Designing a minibinder against a glutathione S-transferase

The target is a glutathione S-transferase from Darwinula stevensoni. Its binding site combines exposed aromatic and aliphatic side chains with several charged ones.

Target sequence: MGACKSWKMLELYHMSTCPYCRSVRLLAKDIGVEFQLKDIITFKGEHLTPEYLKVNPQHTVPTLAEGDCRAIMRYLMGKFCPDSPLYPKDLKVRAMVDHRLDFDIGTLSSRFGQLVLPVLYKGAKSMDPEKKKSFEEALQWLDSFIESSGGCCAADHLTIADYAIFTVVDNVEAMEVVDLSAFENIVKWMKKCRAEMKGYEEIEEKLLPEIKERFLSKLG

Starting binder, 63 residues: GKEELQQEYDETAAYKQEAEERLAALMAGEDYSQPASIPIMFFGEIIYRATQLLAELEELLAQ

Folding the sequences together gives this model.
Amino acid sequence: MGACKSWKMLELYHMSTCPYCRSVRLLAKDIGVEFQLKDIITFKGEHLTPEYLKVNPQHTVPTLAEGDCRAIMRYLMGKFCPDSPLYPKDLKVRAMVDHRLDFDIGTLSSRFGQLVLPVLYKGAKSMDPEKKKSFEEALQWLDSFIESSGGCCAADHLTIADYAIFTVVDNVEAMEVVDLSAFENIVKWMKKCRAEMKGYEEIEEKLLPEIKERFLSKLG
Amino acid sequence: GKEELQQEYDETAAYKQEAEERLAALMAGEDYSQPASIPIMFFGEIIYRATQLLAELEELLAQ
């Protein structure tokens, strides 16, 4: 696939540890879109809050500062790579990709957050067993989707649904939230993502030990 | 000097405290869906980085 060139350098305000920011960065790497990365957190010179995620409107480069990485990814595909199999124009395949993106935001990522955020940020010393069962149910659905789709989340090849979901599941493995070995299709699929996504080493592999340490240090 | 290090420590501690208050307010709502989780992670990351910096500054100030 040829590189997609931006008309002007896009600014991406991001947190390097946020899986949803990493999903956008992984996709951009593979389609050849370059961002000027703006870390939204600094102690000297810049103090960015959610209300400061918006770009200065007098600049010509838009900031994609909303929290929904899936909208950002659809935008990038429509603007830079409209014919790419990463977000196919075939209506049946695209409907499946869109379904998996909705599953991610409405079910998988939501249940992941319900399970881990109290440990990370609210002082819980253990994961709630009921929320763990709920999240494992979502993983079972994901495993079935990968099987029925022929090897990836929505198709037999990578689509933007895989970029959205992979970083969440990469966190699940690093944080030892559940034992993924029982989910054979997820395991095979993760190997495929790691092999095919150009940015894996830079964006995921280097960061995951920090993510693991921060989560495990919170458990009692 | 030590005066400048102490000022940086105090500013970092105040910033951390503000982030803690904002995070507690967000977590009280118990909405951990992705749109709500972004500001939660934002203030959480501030707290994490500030904690590391305060530890470094404490070591320098103890010399």

The binder presents two helices joined by a loop. Helix 1 reaches target Phe43 at one end and Tyr121 at the other, the loop lies over target Leu117 and Pro118, and helix 2 meets target Tyr20, Met15, Ile41 and Arg214. All structures and binding effects here come from calculation, not experiment. Each variant is built on the best design so far, called the reference, and compared with it.

1. L23N/Q34R changes both binder helices. Leu23 rests on target Tyr121, while Gln34 touches target Tyr20 and Ile105 and hydrogen-bonds to Arg70. Predicted affinity falls sharply, and no reliable binding pose emerges. Losing a hydrophobic contact or placing a positive charge beside target Arg70 could each be responsible.

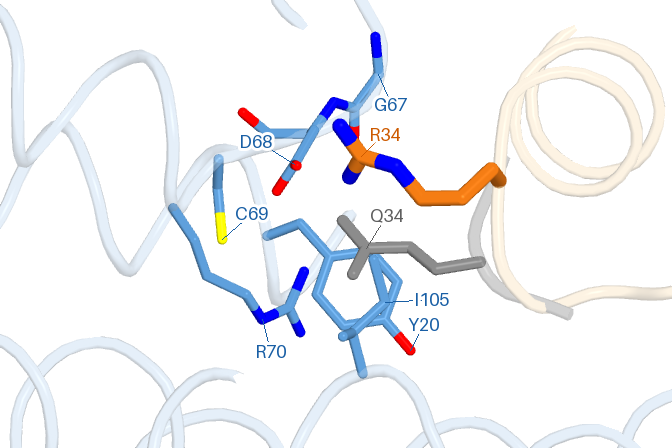
Q34R overlaid on the reference pose near target Tyr20, Arg70 and Ile105, with the old side chain gray, the new one orange and target residues blue. These views use one predicted model apiece and draw its polar contacts as dashes; some don't hold up in repeat predictions, and the text doesn't count them.

2. In M27K/I46V, binder Met27 starts against target Tyr121 and Lys122, and binder Ile46 against target Ile41. The pair is predicted to be neutral and is not kept. Lys27 finds no stable partner, but Val46 still reaches target Ile41. New backbone hydrogen bonds from binder Leu23 and Leu26 to target Lys122 may compensate for the methionine.

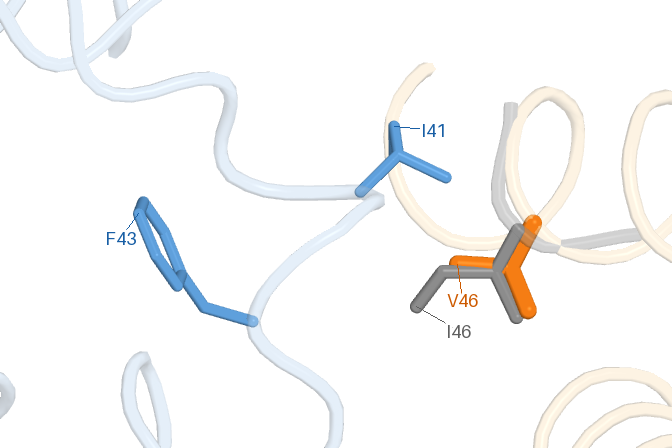
I46V beside target Ile41 and Phe43.

3. M41V/F42Y alters neighbors in helix 2: Met41 contacts target Tyr20, and Phe42 contacts target Met15, Ile40 and Ile41. Predicted affinity is essentially unchanged, so the reference stays. Val41 now meets target Leu117, while Tyr42 trades target Ile41 for His47, suggesting that gains and losses balance.

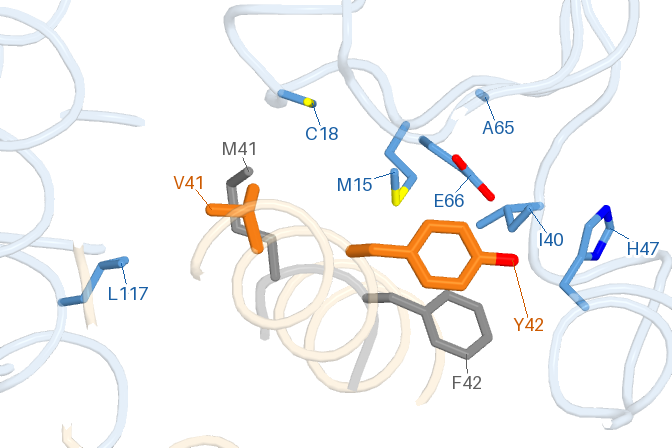
M41V/F42Y with target Met15, Ile40, His47 and Leu117.

4. F43P/A50G replaces binder Phe43, which lacks a consistent target contact, and Ala50, which touches the target's own Phe43. The calculation strongly disfavors the pair and cannot place the binder confidently. Proline and glycine both tend to destabilize helices, so damage to helix 2 is plausible.

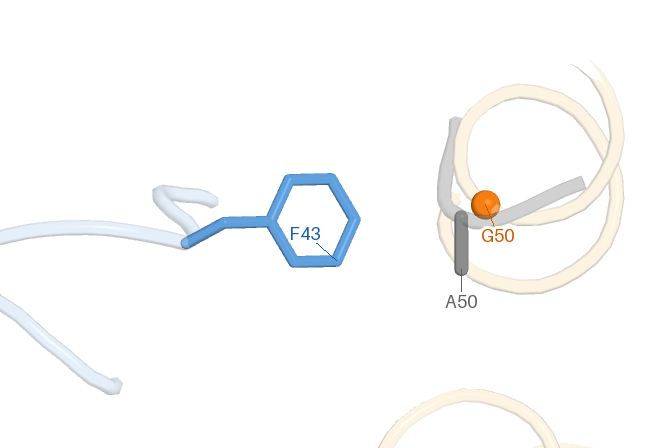
A50G overlaid on the reference pose beside target Phe43.

5. I38L moves the branch point of a helix 2 side chain lying against target Tyr20 and Gly67. The predicted effect is negative. Leu38 retains only Tyr20, and the binder shifts, separating its Tyr32 from target Leu117 and its Gln34 from target Tyr20 and Ile105. Shape appears to matter here beyond hydrophobicity.

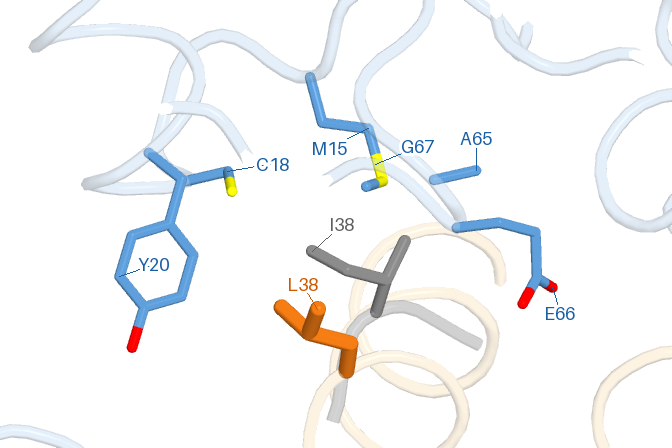
I38L near target Tyr20 and Gly67.

6. R49E reverses a charge on helix 2, where Arg49 forms a salt bridge with target Asp39 and lies against Ile41 and Phe43. Predicted affinity rises, and this variant becomes the reference. Glu49 keeps both packing contacts but loses the salt bridge, so the contacts do not explain the gain.

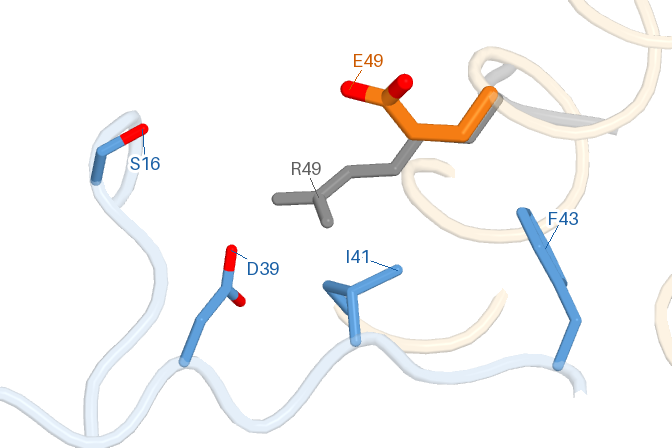
R49E with target Asp39, Ile41 and Phe43.

7. G29R/P39R puts arginines at binder Gly29 in helix 1 and Pro39 in helix 2, neither in steady contact with the target. The predicted effect is neutral, and the pair is set aside. Arg29 finds no regular partner and Arg39 only grazes target Pro50, which probably accounts for the indifference.

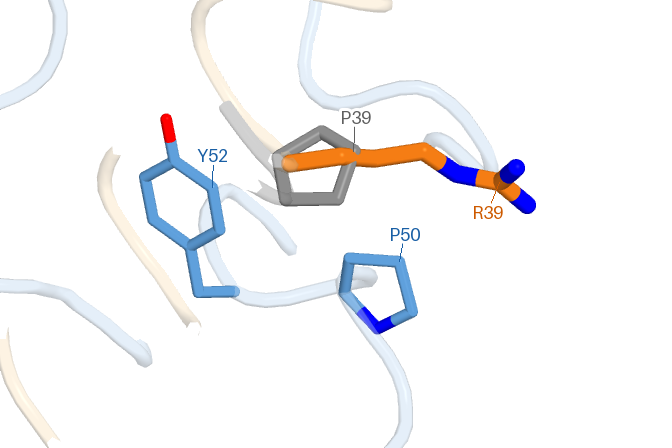
P39R near target Pro50 and Tyr52.

8. A19S adds a hydroxyl to a helix 1 alanine that just brushes target Leu48. It is predicted to be highly deleterious, leaving no dependable pose. So marginal a contact does not explain the loss; serine's polarity or lower helix propensity may disturb the binder's fold.

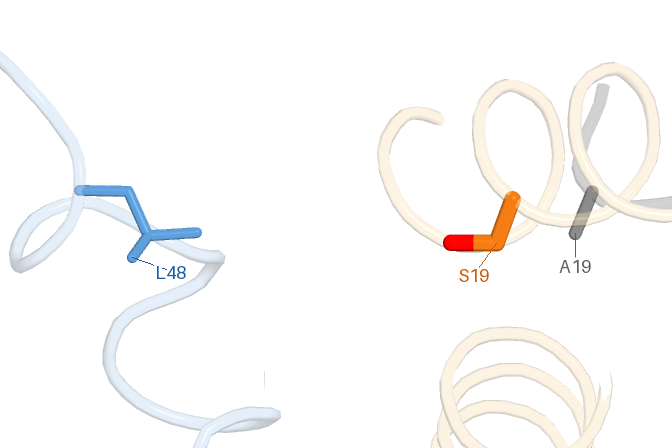
A19S beside target Leu48.

9. Y48E exchanges a helix 2 ring, packed against target Arg214, for a carboxylate. The mutation is expected to hurt. Glu48 pairs with target Lys218 instead, and that salt bridge apparently cannot replace a broad aromatic surface against the arginine.

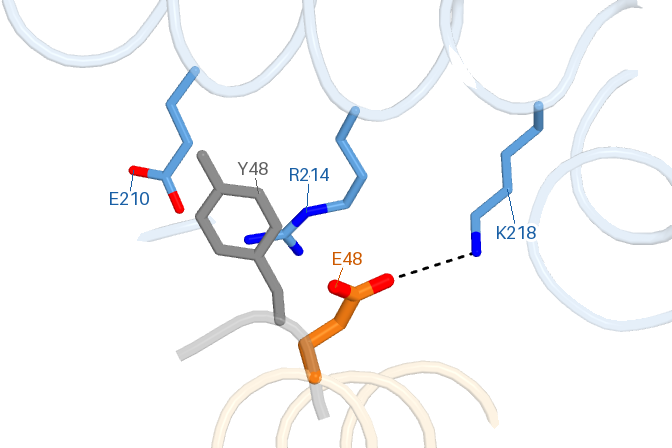
Y48E with target Glu210, Arg214 and Lys218.

10. E8D/E18V changes two helix 1 glutamates. Glu8 has no persistent contact in this reference, and Glu18 leans on target Leu48. Predicted affinity falls. Neither new residue engages the target steadily, so lost packing or a less stable helix may be the cause.

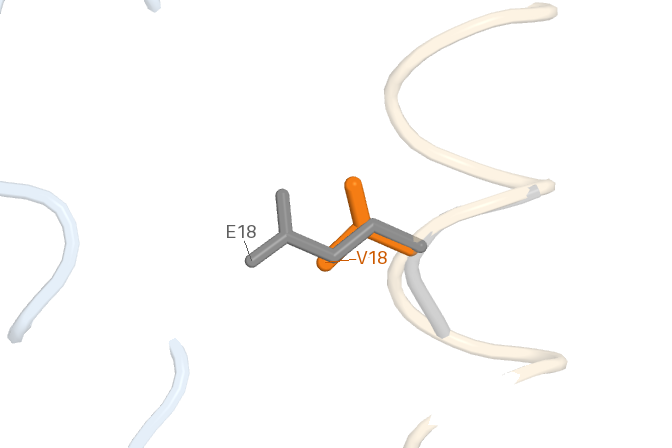
E18V, with the reference binder overlaid on the variant's pose.

11. E18V/Y32R again replaces the glutamate beside target Leu48, together with the loop tyrosine covering target Gly113, Gln114, Leu117 and Pro118. The predicted effect is strongly negative, with no trustworthy pose. Arginine may suit this largely nonpolar patch poorly, although its effect is not separated from that of E18V.

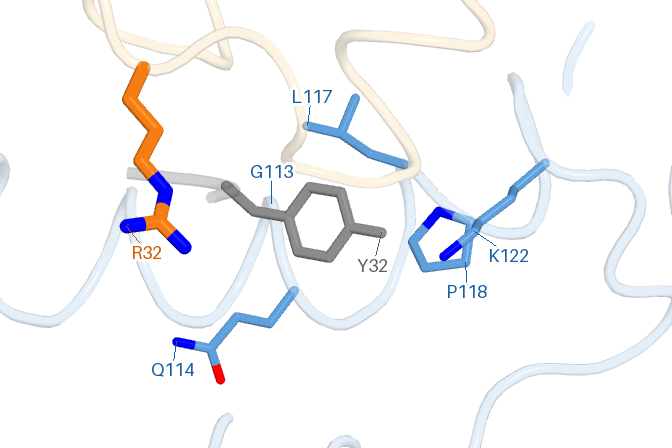
Y32R overlaid on the reference pose near target Gln114, Leu117 and Pro118.

12. I38P/M41Q acts on helix 2, where Ile38 touches target Gly67 and Met41 touches target Tyr20. The combination is expected to hurt greatly, and the binder's placement becomes uncertain. Proline could distort the helix, while glutamine brings a polar amide to a hydrophobic contact.

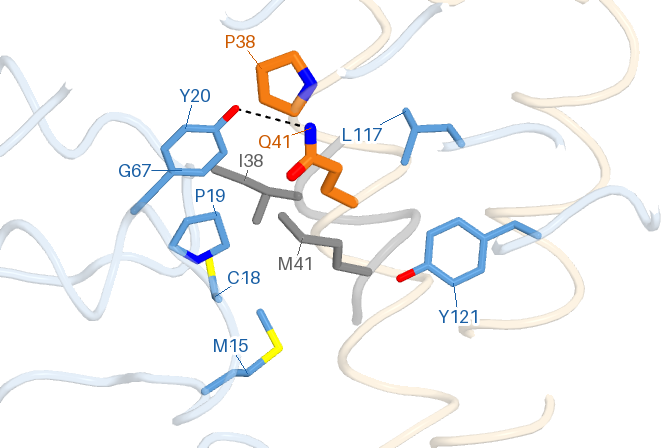
I38P/M41Q with target Cys18, Tyr20 and Gly67.

13. G29R/M41Y changes binder Gly29, still without a stable partner, and Met41, which lies on target Tyr20. The calculation favors the pair, and both mutations join the reference. Tyr41 spreads across target Thr17, Cys18, Pro19 and Leu117, and binder Tyr15 gains a hydrogen bond to the backbone of target Ile40. Arg29 stays unengaged, making the ring's broader packing a plausible explanation, though M41Y is not tested alone.

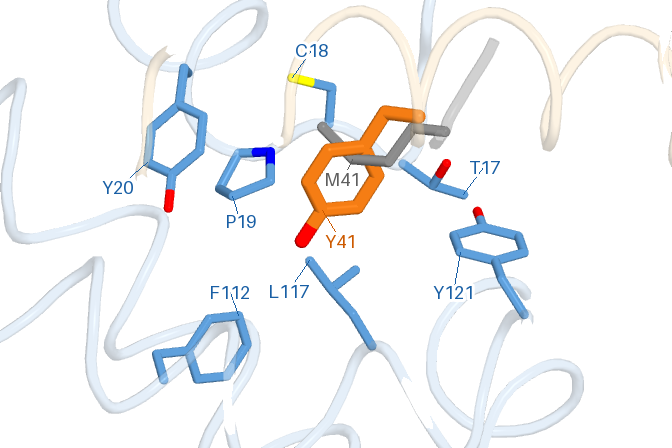
M41Y among target Thr17, Cys18, Pro19 and Leu117.

14. E49A/L53M alters the later turns of helix 2. Glu49 touches target Ile41 near the like-charged Asp39, and Leu53 touches target Phe43. Predicted affinity holds level, and the reference is unchanged. Both new residues contact target Ile41, suggesting that packing here does not require a negative charge at binder position 49.

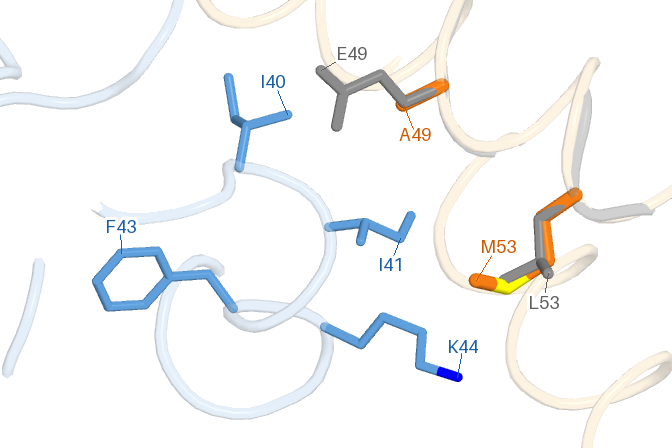
E49A/L53M near target Ile41 and Phe43.

15. E45D/L53M combines the same replacement of Leu53 with a shortening of binder Glu45, which contacts target Met15 and Ile40 and pairs with Arg214 close to Glu210. This is predicted to be beneficial, and both mutations are carried forward. Asp45 keeps the salt bridge and hydrogen-bonds to target Tyr13 and Thr17, including the latter's backbone, while Met53 meets target Ile41. The shorter acid may fit these donors better and escape repulsion from target Glu210, but Met53 could also contribute.

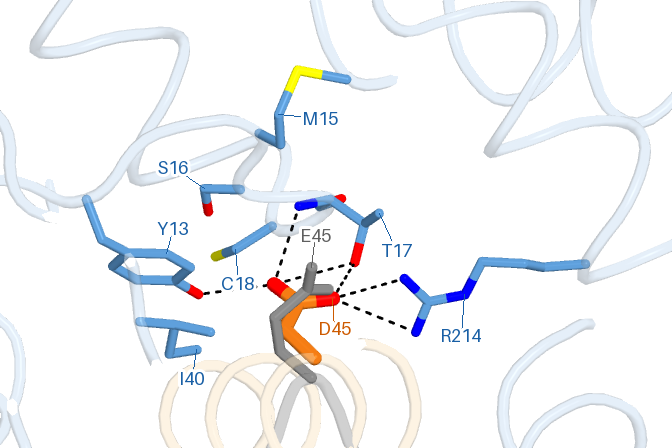
E45D with target Tyr13, Thr17 and Arg214.

16. E30R/I40V changes loop residue Glu30, salt-bridged to target Lys122, and helix 2 residue Ile40, seated on target Leu117 and Tyr121. Predicted affinity falls steeply. Val40 keeps both partners, but Arg30 trades the salt bridge for a backbone hydrogen bond to target Gln114. The contacts of binder Tyr32 and Gln34 also change, suggesting a rearranged loop.

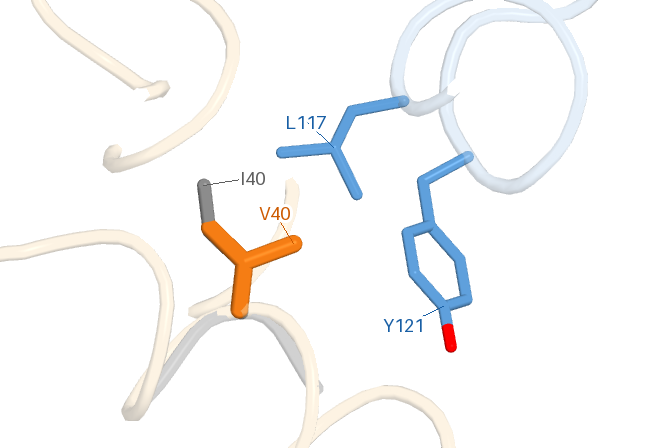
I40V against target Leu117 and Tyr121.

17. E30R alone reverses the charge facing target Lys122. It is disfavored by the calculation. Arg30 makes no lasting contact, so the lost salt bridge probably matters. The drop is smaller than with E30R/I40V, implying that valine adds a cost, at least alongside Arg30.

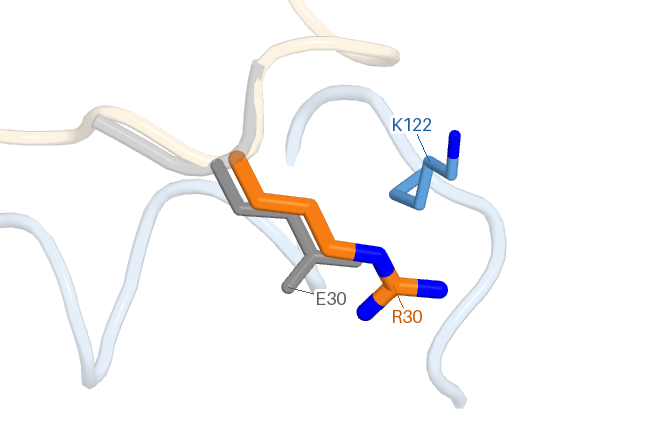
E30R beside target Lys122.

18. R22M/D45E replaces Arg22 of helix 1, which skims target Leu48, and lengthens Asp45, bonded to target Tyr13, Thr17 and Arg214. The predicted effect is negative. Met22 has no steady partner, and Glu45 keeps the salt bridge but loses the hydrogen bonds and again approaches target Glu210. This supports a preference for aspartate, though R22M may share the blame.

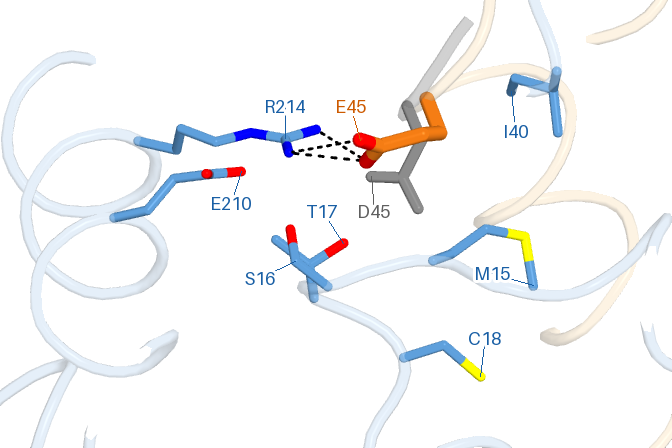
D45E with target Thr17, Glu210 and Arg214.

The best design is variant 15, carrying G29R/M41Y/E45D/R49E/L53M. The calculation favors it greatly over the start and models its interface with confidence.

Final sequence: GKEELQQEYDETAAYKQEAEERLAALMAREDYSQPASIPIYFFGDIIYEATQMLAELEELLAQ

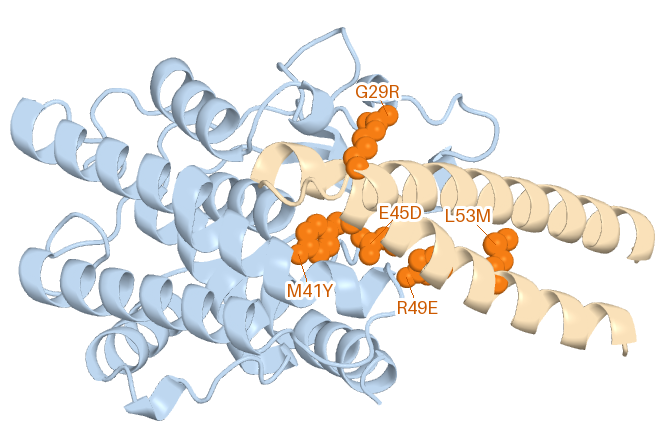
The final complex, with the target pale blue, the binder pale orange and side chains that differ from the start as orange spheres.

The predictions favor a binder that covers the target's nonpolar patches with well-fitted side chains. Tyr32 lies over target Leu117 and Pro118, and Tyr41 spans target Thr17 to Pro19. Isoleucine is preferred to leucine at binder position 38, and apparently to valine at 40. Binder Tyr15 and Phe42 engage the region around target Ile40 and Phe43, while target Arg214 is better served by tyrosine than glutamate at binder position 48.

Among polar contacts, the predictions favor an acid at binder position 30 for target Lys122 and, probably, a short acid at 45 for target Tyr13, Thr17 and Arg214. Position 49 does better with glutamate than arginine, though the charge seems dispensable. The changes to avoid are serine at 19 and, on the evidence of paired mutations only, new prolines or glycines in helix 2, asparagine at 23, glutamine at 41 and arginine at 32 or 34.